Sequential edits to a 63-residue minibinder against a TonB system transport component

The target was the TonB system biopolymer transport component from Desulfovibrionaceae, whose sequence here may be one domain of the protein: MLKTIAICMACFFTWSTHASANDQAKDIHARATRAITEEAASQNQYQNWSDKKEEVSSEIRDLKAMDSWLEFQNTKYAKYIQKQETVIAELQRRKEEAKRISMELEPFLETIVNRLEQFVAQDLPFLSEERNNRIRFLHESLDDYHLSLSEKLRRVFEALQVEMEYDRNVASTNEEMLVDGIPTRVSIFRLGRTALFYQTADGSSAGVWNRQTSTWQPLDATYSTDLSRAREMASRQRSVELITLPVEAVQ
The starting design was a minibinder of 63 residues: DIVFEFVAALEDIDDDDIEKILKVAIKYYDKAEKSGEINEYLKVVLKYLKKFLESFIDRLQNR

Folding the sequences together gives this model.
Amino acid sequence: MLKTIAICMACFFTWSTHASANDQAKDIHARATRAITEEAASQNQYQNWSDKKEEVSSEIRDLKAMDSWLEFQNTKYAKYIQKQETVIAELQRRKEEAKRISMELEPFLETIVNRLEQFVAQDLPFLSEERNNRIRFLHESLDDYHLSLSEKLRRVFEALQVEMEYDRNVASTNEEMLVDGIPTRVSIFRLGRTALFYQTADGSSAGVWNRQTSTWQPLDATYSTDLSRAREMASRQRSVELITLPVEAVQ
Amino acid sequence: DIVFEFVAALEDIDDDDIEKILKVAIKYYDKAEKSGEINEYLKVVLKYLKKFLESFIDRLQNR
Repeated sequence: MLKTIAICMACFFTWSTHASANDQAKDIHARATRAITEEAASQNQYQNWSDKKEEVSSEIRDLKAMDSWLEFQNTKYAKYIQKQETVIAELQRRKEEAKRISMELEPFLETIVNRLEQFVAQDLPFLSEERNNRIRFLHESLDDYHLSLSEKLRRVFEALQVEMEYDRNVASTNEEMLVDGIPTRVSIFRLGRTALFYQTADGSSAGVWNRQTSTWQPLDATYSTDLSRAREMASRQRSVELITLPVEAVQ
Repeated sequence: DIVFEFVAALEDIDDDDIEKILKVAIKYYDKAEKSGEINEYLKVVLKYLKKFLESFIDRLQNR
């Protein structure tokens, strides 16, 4: 910062040999010198005020810049905090809702398994041991305190999927069953979930399951050839062809 | 096939991520329902299951 100005007093004087003229000349000179000195002092005071004004103005500008920077930072942090609070609130809401859903889901799965059990009990009597074992496994899984909810869901969904696949596939199995009260070796043919047939190993008789009576009904001998063809197609021993078998409405 | 794909999809999901588990379950039941005719009783059970799972997802998504 340039600090102010030394004013050099120039000593200009003229020499006079006349006392009266010398006295006027000295008086004029003294008044002129005093006027110059007073003007120089006034300029210094004005420059000091002007320099001080500029220093204060510079400090005001610096304080305004700092104030603006602080307002910017405060606004930025306030927006950041608000975003963080929103995220925390949503995460807390989802955590509580997930906990409620988990508590509601287990009794719901028990309802689904009970309905599936009723369905299997009312369905065609095929694979009874396997299907009932699967139901029991589901009940045990839902009762397992250490089993995760996702594993319980997976097991229930797998069982439901297996039951849905029975609607779409065919199977032929060999079993022993009572035919007219006599233990007889038979072939069981299942057509999806629509119909269940048996045929004795010797081919002497065949039957179809009647859902209304929960009994086997004799199958007319005219169907024996088609039933044998159906069993061969199911076991991949015959190419696919159209066959005629009696089916009843499913209910 | 569909059962194997469903089991495999669930194995890749964290057991604590209930929303992803529910979405996978709905996706595969939609796929299973579309892939053929299903017994009417079993269809009712599946509709009930799906409706319940969808309501859970809506609650998680605040809908």

The site was almost entirely helical. Nonpolar target residues, among them I101, F108, I112, F157 and M164, were interspersed with charged ones such as R94, E97, E104, R154 and E158. The binder met this surface with three helices. In the starting design, helix 1 lay near the target's R154, F157 and Q161. Helix 2 placed I18 against A98 and L149, E19 in a salt bridge with R94, and Y29 against F157. Helix 3 ran along F108 and I112 toward I101 and E104. The loop before helix 3 carried N39, close to F119 and R193. All structures and effects described here were computed, not measured; they are likely, but remain unverified.

Each step below was applied to the running best, which at first was the starting design.

1. Step 1 combined E19Y, on helix 2, with I38W, in the loop before helix 3. The pair was predicted to bind more weakly than the running best. E19 had formed a salt bridge with the target's R94, whereas Y19 lay against Q161, M164, E165 and R168 and hydrogen-bonded to E165. I38 had packed on M164; W38 packed on S150 instead. Tyrosine has no negative charge to offer R94, which may have contributed, but the whole pose also changed, so neither edit can be singled out. The starting design was kept.

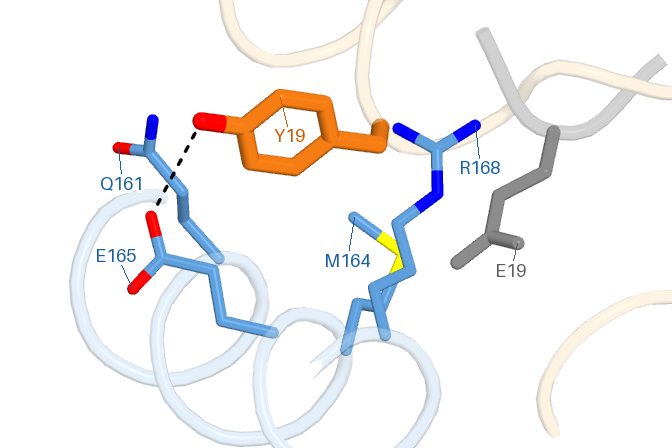
Close-up of E19Y, with the old side chain in gray, the new one in orange and the target's Q161, M164, E165 and R168 in blue; the old binder is laid onto the new pose. Here and below, any dashes link polar atoms that lie close in one sampled model; only those that persist from model to model count as bonds in the text.

2. Step 2 made a single edit, V3Y, on helix 1. It was computed to be favorable, and the variant became the running best. V3 had packed on the target's Q161. Y3 hydrogen-bonded to R154 and packed on E158, while Y28 of the binder gained a hydrogen bond to Q161 and D1 no longer sat close to the like-charged E165. A likely reason is that tyrosine combines an aromatic ring with a polar hydroxyl, and so suits a polar stretch of the target better than valine. V3Y was carried forward.

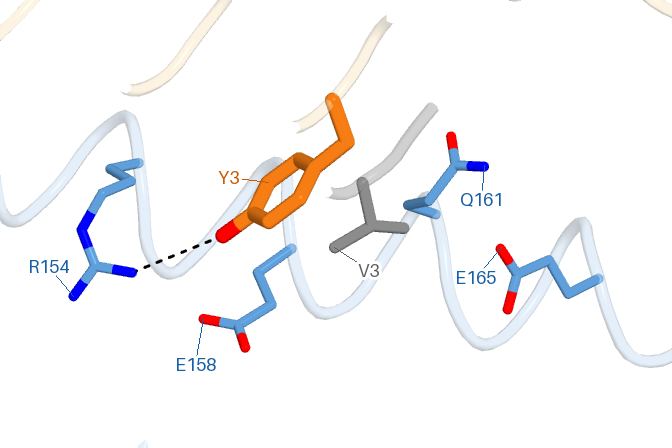
Close-up of V3Y, with the target's R154, E158, Q161 and E165.

3. Step 3 tested Y48F, in the middle of helix 3. The edit was predicted to be harmless, leaving binding about where it was. Y48 had packed on the target's F108, I112 and R115; F48 kept all three contacts and added T111. The two side chains differ only by a hydroxyl, which had made no recorded hydrogen bond to the target, so its loss probably cost little. The running best was retained.

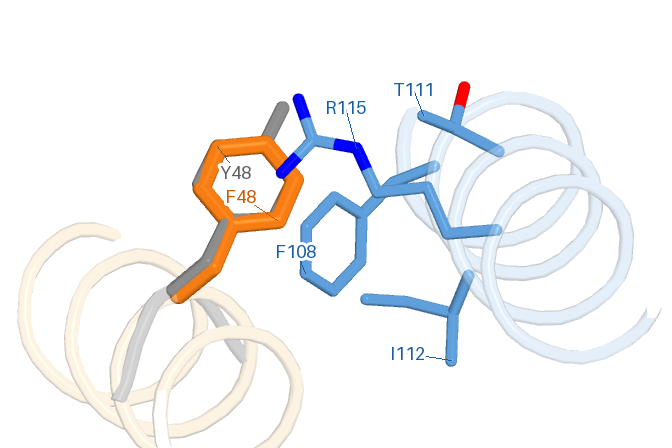
Close-up of Y48F, with the target's F108, T111, I112 and R115.

4. Step 4 returned to position 19 with E19M alone. It was predicted to impair binding severely. The salt bridge between E19 and the target's R94 disappeared, and M19 made no lasting contact in its place. Elsewhere, L46 of the binder lost its packing on L160. Methionine is uncharged and cannot pair with an arginine, which is the likeliest reason for the loss. The edit was not carried forward.

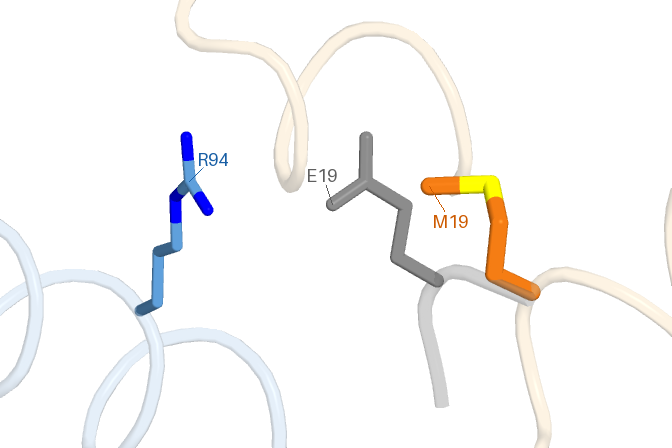
Close-up of E19M, with the target's R94.

5. Step 5 joined E19K, on helix 2, to L46F, on helix 3. Together they were predicted to bind far worse than the running best. Before the edits, E19 held its salt bridge with the target's R94 and L46 packed on L160 and M164. The model did not place the edited binder reliably, so there were no new contacts to compare. Lysine carries the same charge as R94 and would be expected to repel it, although the share due to L46F is unknown. The running best stood.

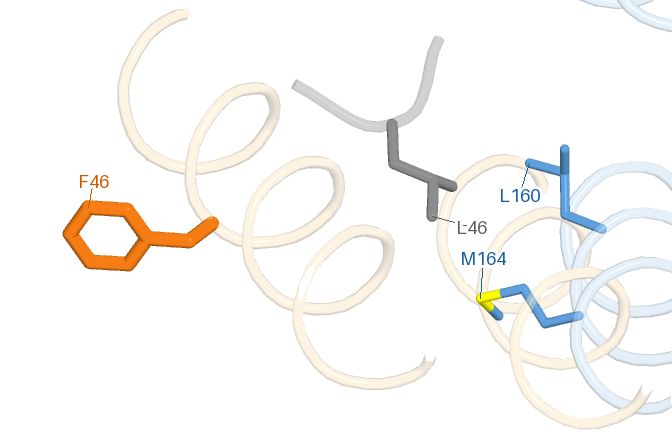
Close-up of L46F, with the target's L160 and M164; the variant is laid onto the earlier design's pose.

6. Step 6 made the edit N39V, in the loop before helix 3. It was computed to be strongly unfavorable. N39 had packed on the target's F119 and R193, and its backbone had hydrogen-bonded to D167. With V39, the model reached no dependable placement. Valine's side chain is nonpolar, which may suit this partly charged corner less well than asparagine's. The recorded hydrogen bond came from the backbone, however, so the old contacts explain the size of the loss only in part. N39 was kept.

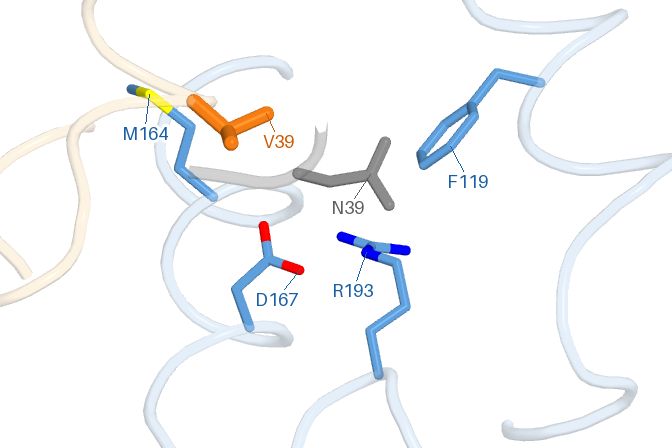
Close-up of N39V, with the target's F119, M164, D167 and R193; the variant is laid onto the earlier design's pose.

7. Step 7 paired V7F, on helix 1, with A32V, on helix 2. The combination was predicted to be harmful. V7 had made no lasting contact in the running best, while F7 packed on the target's R154 and E158. Position 32 packed on M164 both before and after. The one recorded loss was elsewhere, where L46 no longer packed on L160. These contacts do not explain the result well: the larger side chains gained or kept their neighbors, yet the design fared worse. Neither edit was adopted.

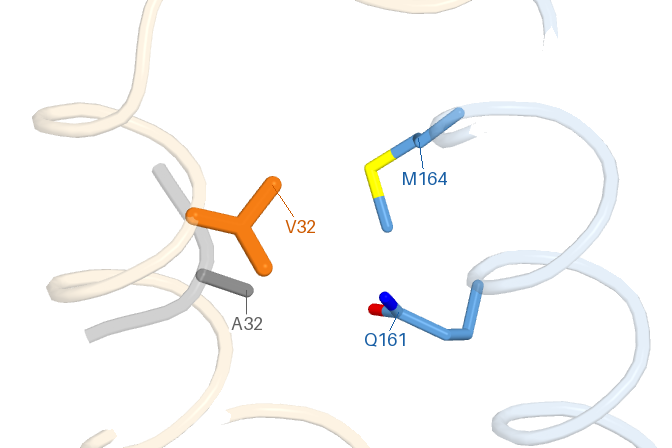
Close-up of A32V, with the target's Q161 and M164.

8. Step 8 combined Y28R, on helix 2, with L46F, on helix 3. Binding was predicted to be much weaker. Y28 had hydrogen-bonded to the target's Q161, and L46 had packed on L160 and M164; the edited binder again found no trustworthy position. L46F had also been present in step 5, with a similar result. Phenylalanine is bulkier than leucine and may fit poorly here, but it was accompanied by another edit both times, so this remains a suspicion. The running best was unchanged.

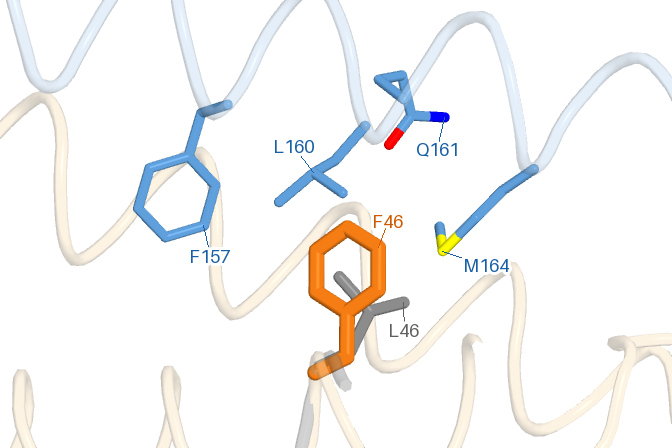
Close-up of L46F, with the target's F157, L160, Q161 and M164.

9. Step 9 tested F52M, on helix 3. The edit was predicted to make almost no difference. F52 had packed on the target's F108, and M52 did the same. Both side chains are large and nonpolar, which probably explains why one could stand in for the other. With no gain to carry forward, F52 remained.

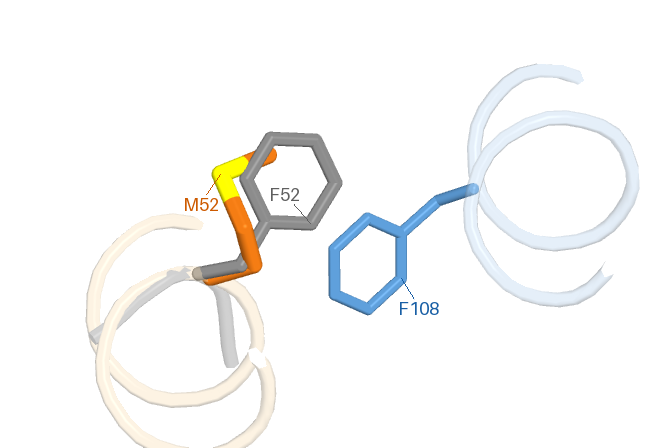
Close-up of F52M, with the target's F108.

10. Step 10 changed two positions to methionine, Y28M on helix 2 and L42M on helix 3. The pair was predicted to bind far more weakly. Y28 lost its hydrogen bond to the target's Q161, and M28 found no lasting partner. M42 still packed on F119 and M164 but no longer on E163. The change spread further: V45 lost I112, L46 lost L160, and D1 again sat near the like-charged E165. Methionine has no hydroxyl to replace that of Y28, which may be part of the reason, though L42M was not tested separately. Neither edit was retained.

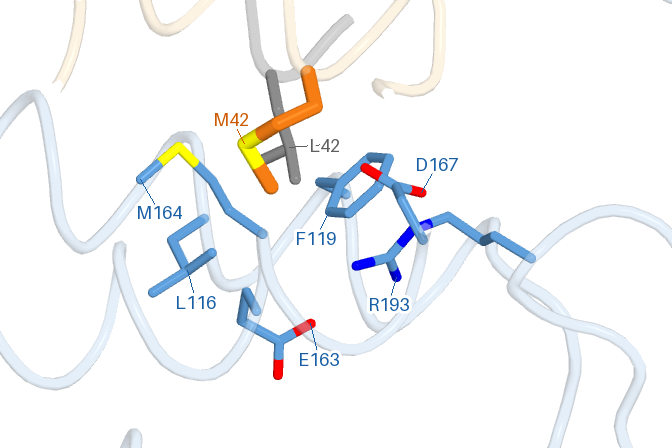
Close-up of L42M, with the target's L116, F119, E163, M164, D167 and R193.

11. Step 11 made the edit L22Y, on helix 2. It was predicted to be very harmful. L22 had made only slight contact with the target's I101 and L105, and with Y22 the model gave no reliable pose. Tyrosine is larger and more polar than leucine, and so may be poorly accommodated beside these nonpolar residues. L22 was kept.

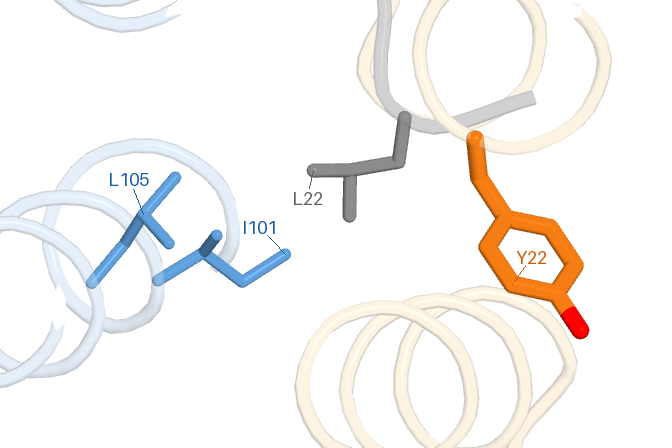
Close-up of L22Y, with the target's I101 and L105.

12. Step 12 joined G36P, in the loop before helix 3, to V45I, on helix 3. Together they were predicted to improve binding, and the variant became the running best. G36 had only grazed the target's R168, and P36 made no lasting contact. V45 had packed on I112; I45 reached I112, R115 and F119. D15 gained a salt bridge with R154, while Y3 lost its packing on E158 and S35 its hydrogen bond to R168. Isoleucine is slightly larger than valine and equally nonpolar, which fits its wider contact, but G36P may also have contributed. Both edits were carried forward with V3Y.

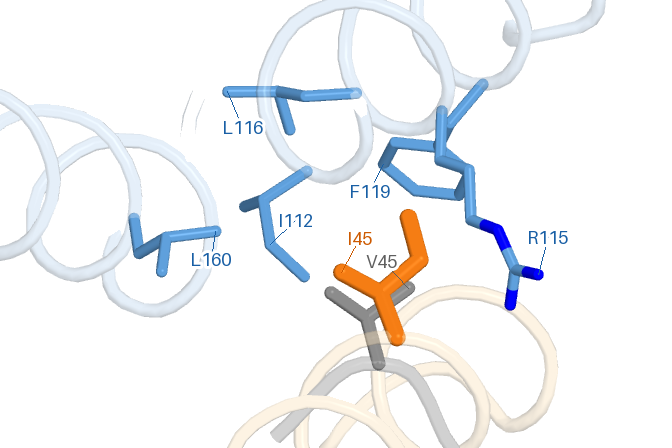
Close-up of V45I, with the target's I112, R115, L116, F119 and L160.

13. Step 13 paired I18R, on helix 2, with Q61W, near the end of helix 3. This was computed to be highly unfavorable. I18 had lightly touched the target's L149, S150 and L153, and R18 kept no lasting contact. Q61 had brushed R93 and R94; W61 packed on Q118, F119 and Q122 in a different pose. A charged arginine is a poor match for the leucines near position 18, a plausible reason, but the two edits cannot be separated. The running best was kept.

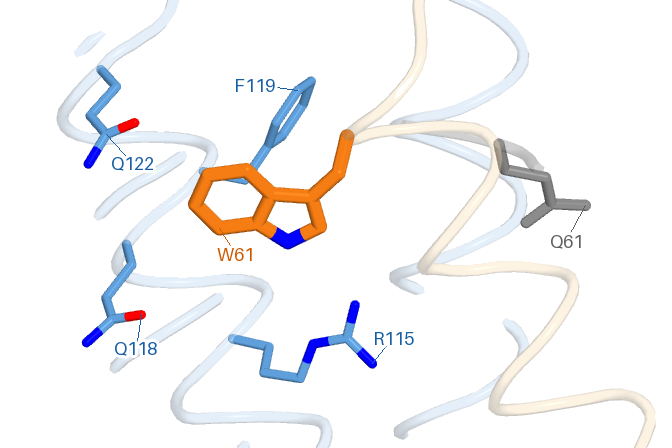
Close-up of Q61W, with the target's R115, Q118, F119 and Q122; the old binder is laid onto the new pose.

14. Step 14 combined L60Y and R63A, at the end of the binder's chain. The pair was predicted to bind more tightly, and it became the running best. L60 had packed on the target's R94, E97, A98 and I101, with a backbone hydrogen bond to R93; Y60 kept only E97 and I101. R63 had made no lasting contact, and A63 lightly touched E97. Farther away, I2 and Y3 gained packing on F157, while D15 lost its salt bridge with R154. R63A removed a positive charge from an end of the binder near R93 and R94, which may have helped, but the two edits were not separated. Both were carried forward.

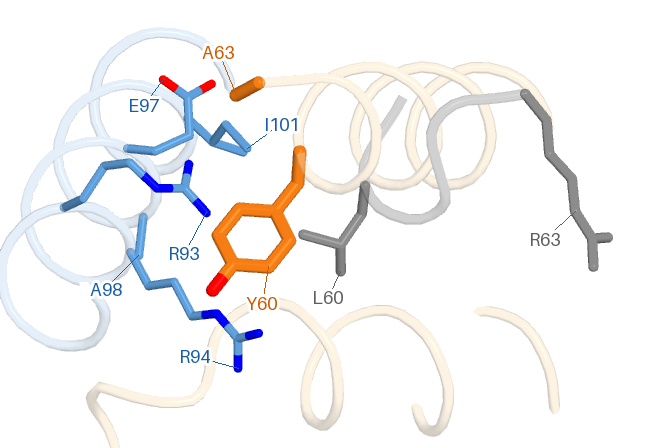
Close-up of L60Y and R63A, with the target's R93, R94, E97, A98 and I101.

15. Step 15 combined F6W, on helix 1, with Y60L, which restored the original leucine on helix 3. The result was predicted to bind far worse. F6 had packed on the target's L153, R154 and F157, and W6 held no lasting contact. Y60 had packed on E97 and I101, whereas L60 lay against F119 in a shifted pose. Y3 also lost its contacts with R154 and F157. Tryptophan is larger than phenylalanine and may not fit the same space, though the reversal at position 60 clouds the comparison. Neither edit was adopted.

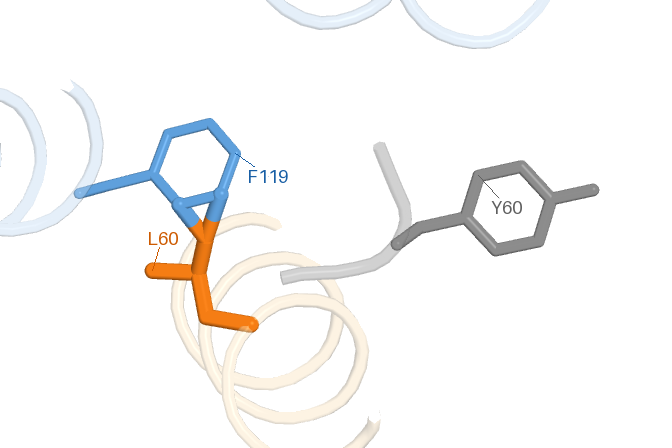
Close-up of Y60L, with the target's F119; the old binder is laid onto the new pose.

The best design overall was therefore the one from step 14, which carried V3Y, G36P, V45I, L60Y and R63A. It was predicted to bind far better than the starting design: DIYFEFVAALEDIDDDDIEKILKVAIKYYDKAEKSPEINEYLKVILKYLKKFLESFIDRYQNA

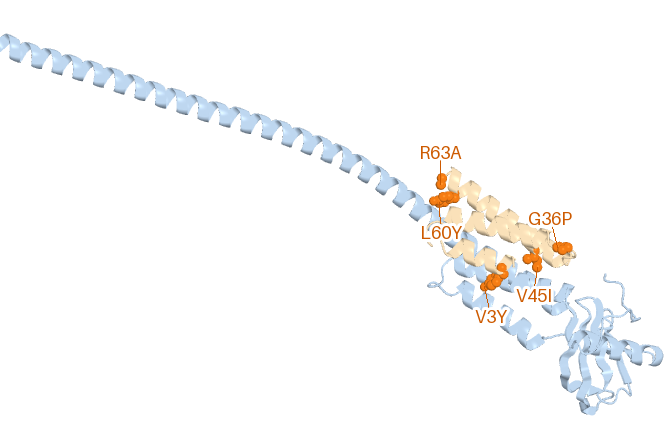
The whole final complex, with the target in pale blue, the binder in pale orange and the side chains that differ from the start as orange spheres.

Taken together, the predictions favor a binder that lays nonpolar and aromatic side chains along the target's helices and places polar groups where the surface is charged. On helix 1, they favor tyrosine at position 3, beside R154, F157 and E158, and F6 against L153, R154 and F157. On helix 3, position 45 appears to suit a branched nonpolar residue, with isoleucine favored only in company with G36P. Aromatic side chains served at position 48, with or without the hydroxyl, and either phenylalanine or methionine served at position 52, against F108. Tyrosine at position 60 was favored together with R63A, so its own share is unknown.

Position 19 favors glutamate: every replacement lacked its negative charge and fared worse, and E19M did so alone. The salt bridge with R94 is the likely reason, although it was not among the contacts listed for the final complex. N39 and L22 are also best left alone, since N39V and L22Y were each strongly unfavorable as single edits. More tentatively, the predictions advise against replacing Y28, enlarging L46 or F6, or putting a charge at I18, because those edits were tried only in combination. Finally, new contacts alone are a poor guide: F7 and W61 both gained neighbors in designs that were predicted to bind worse.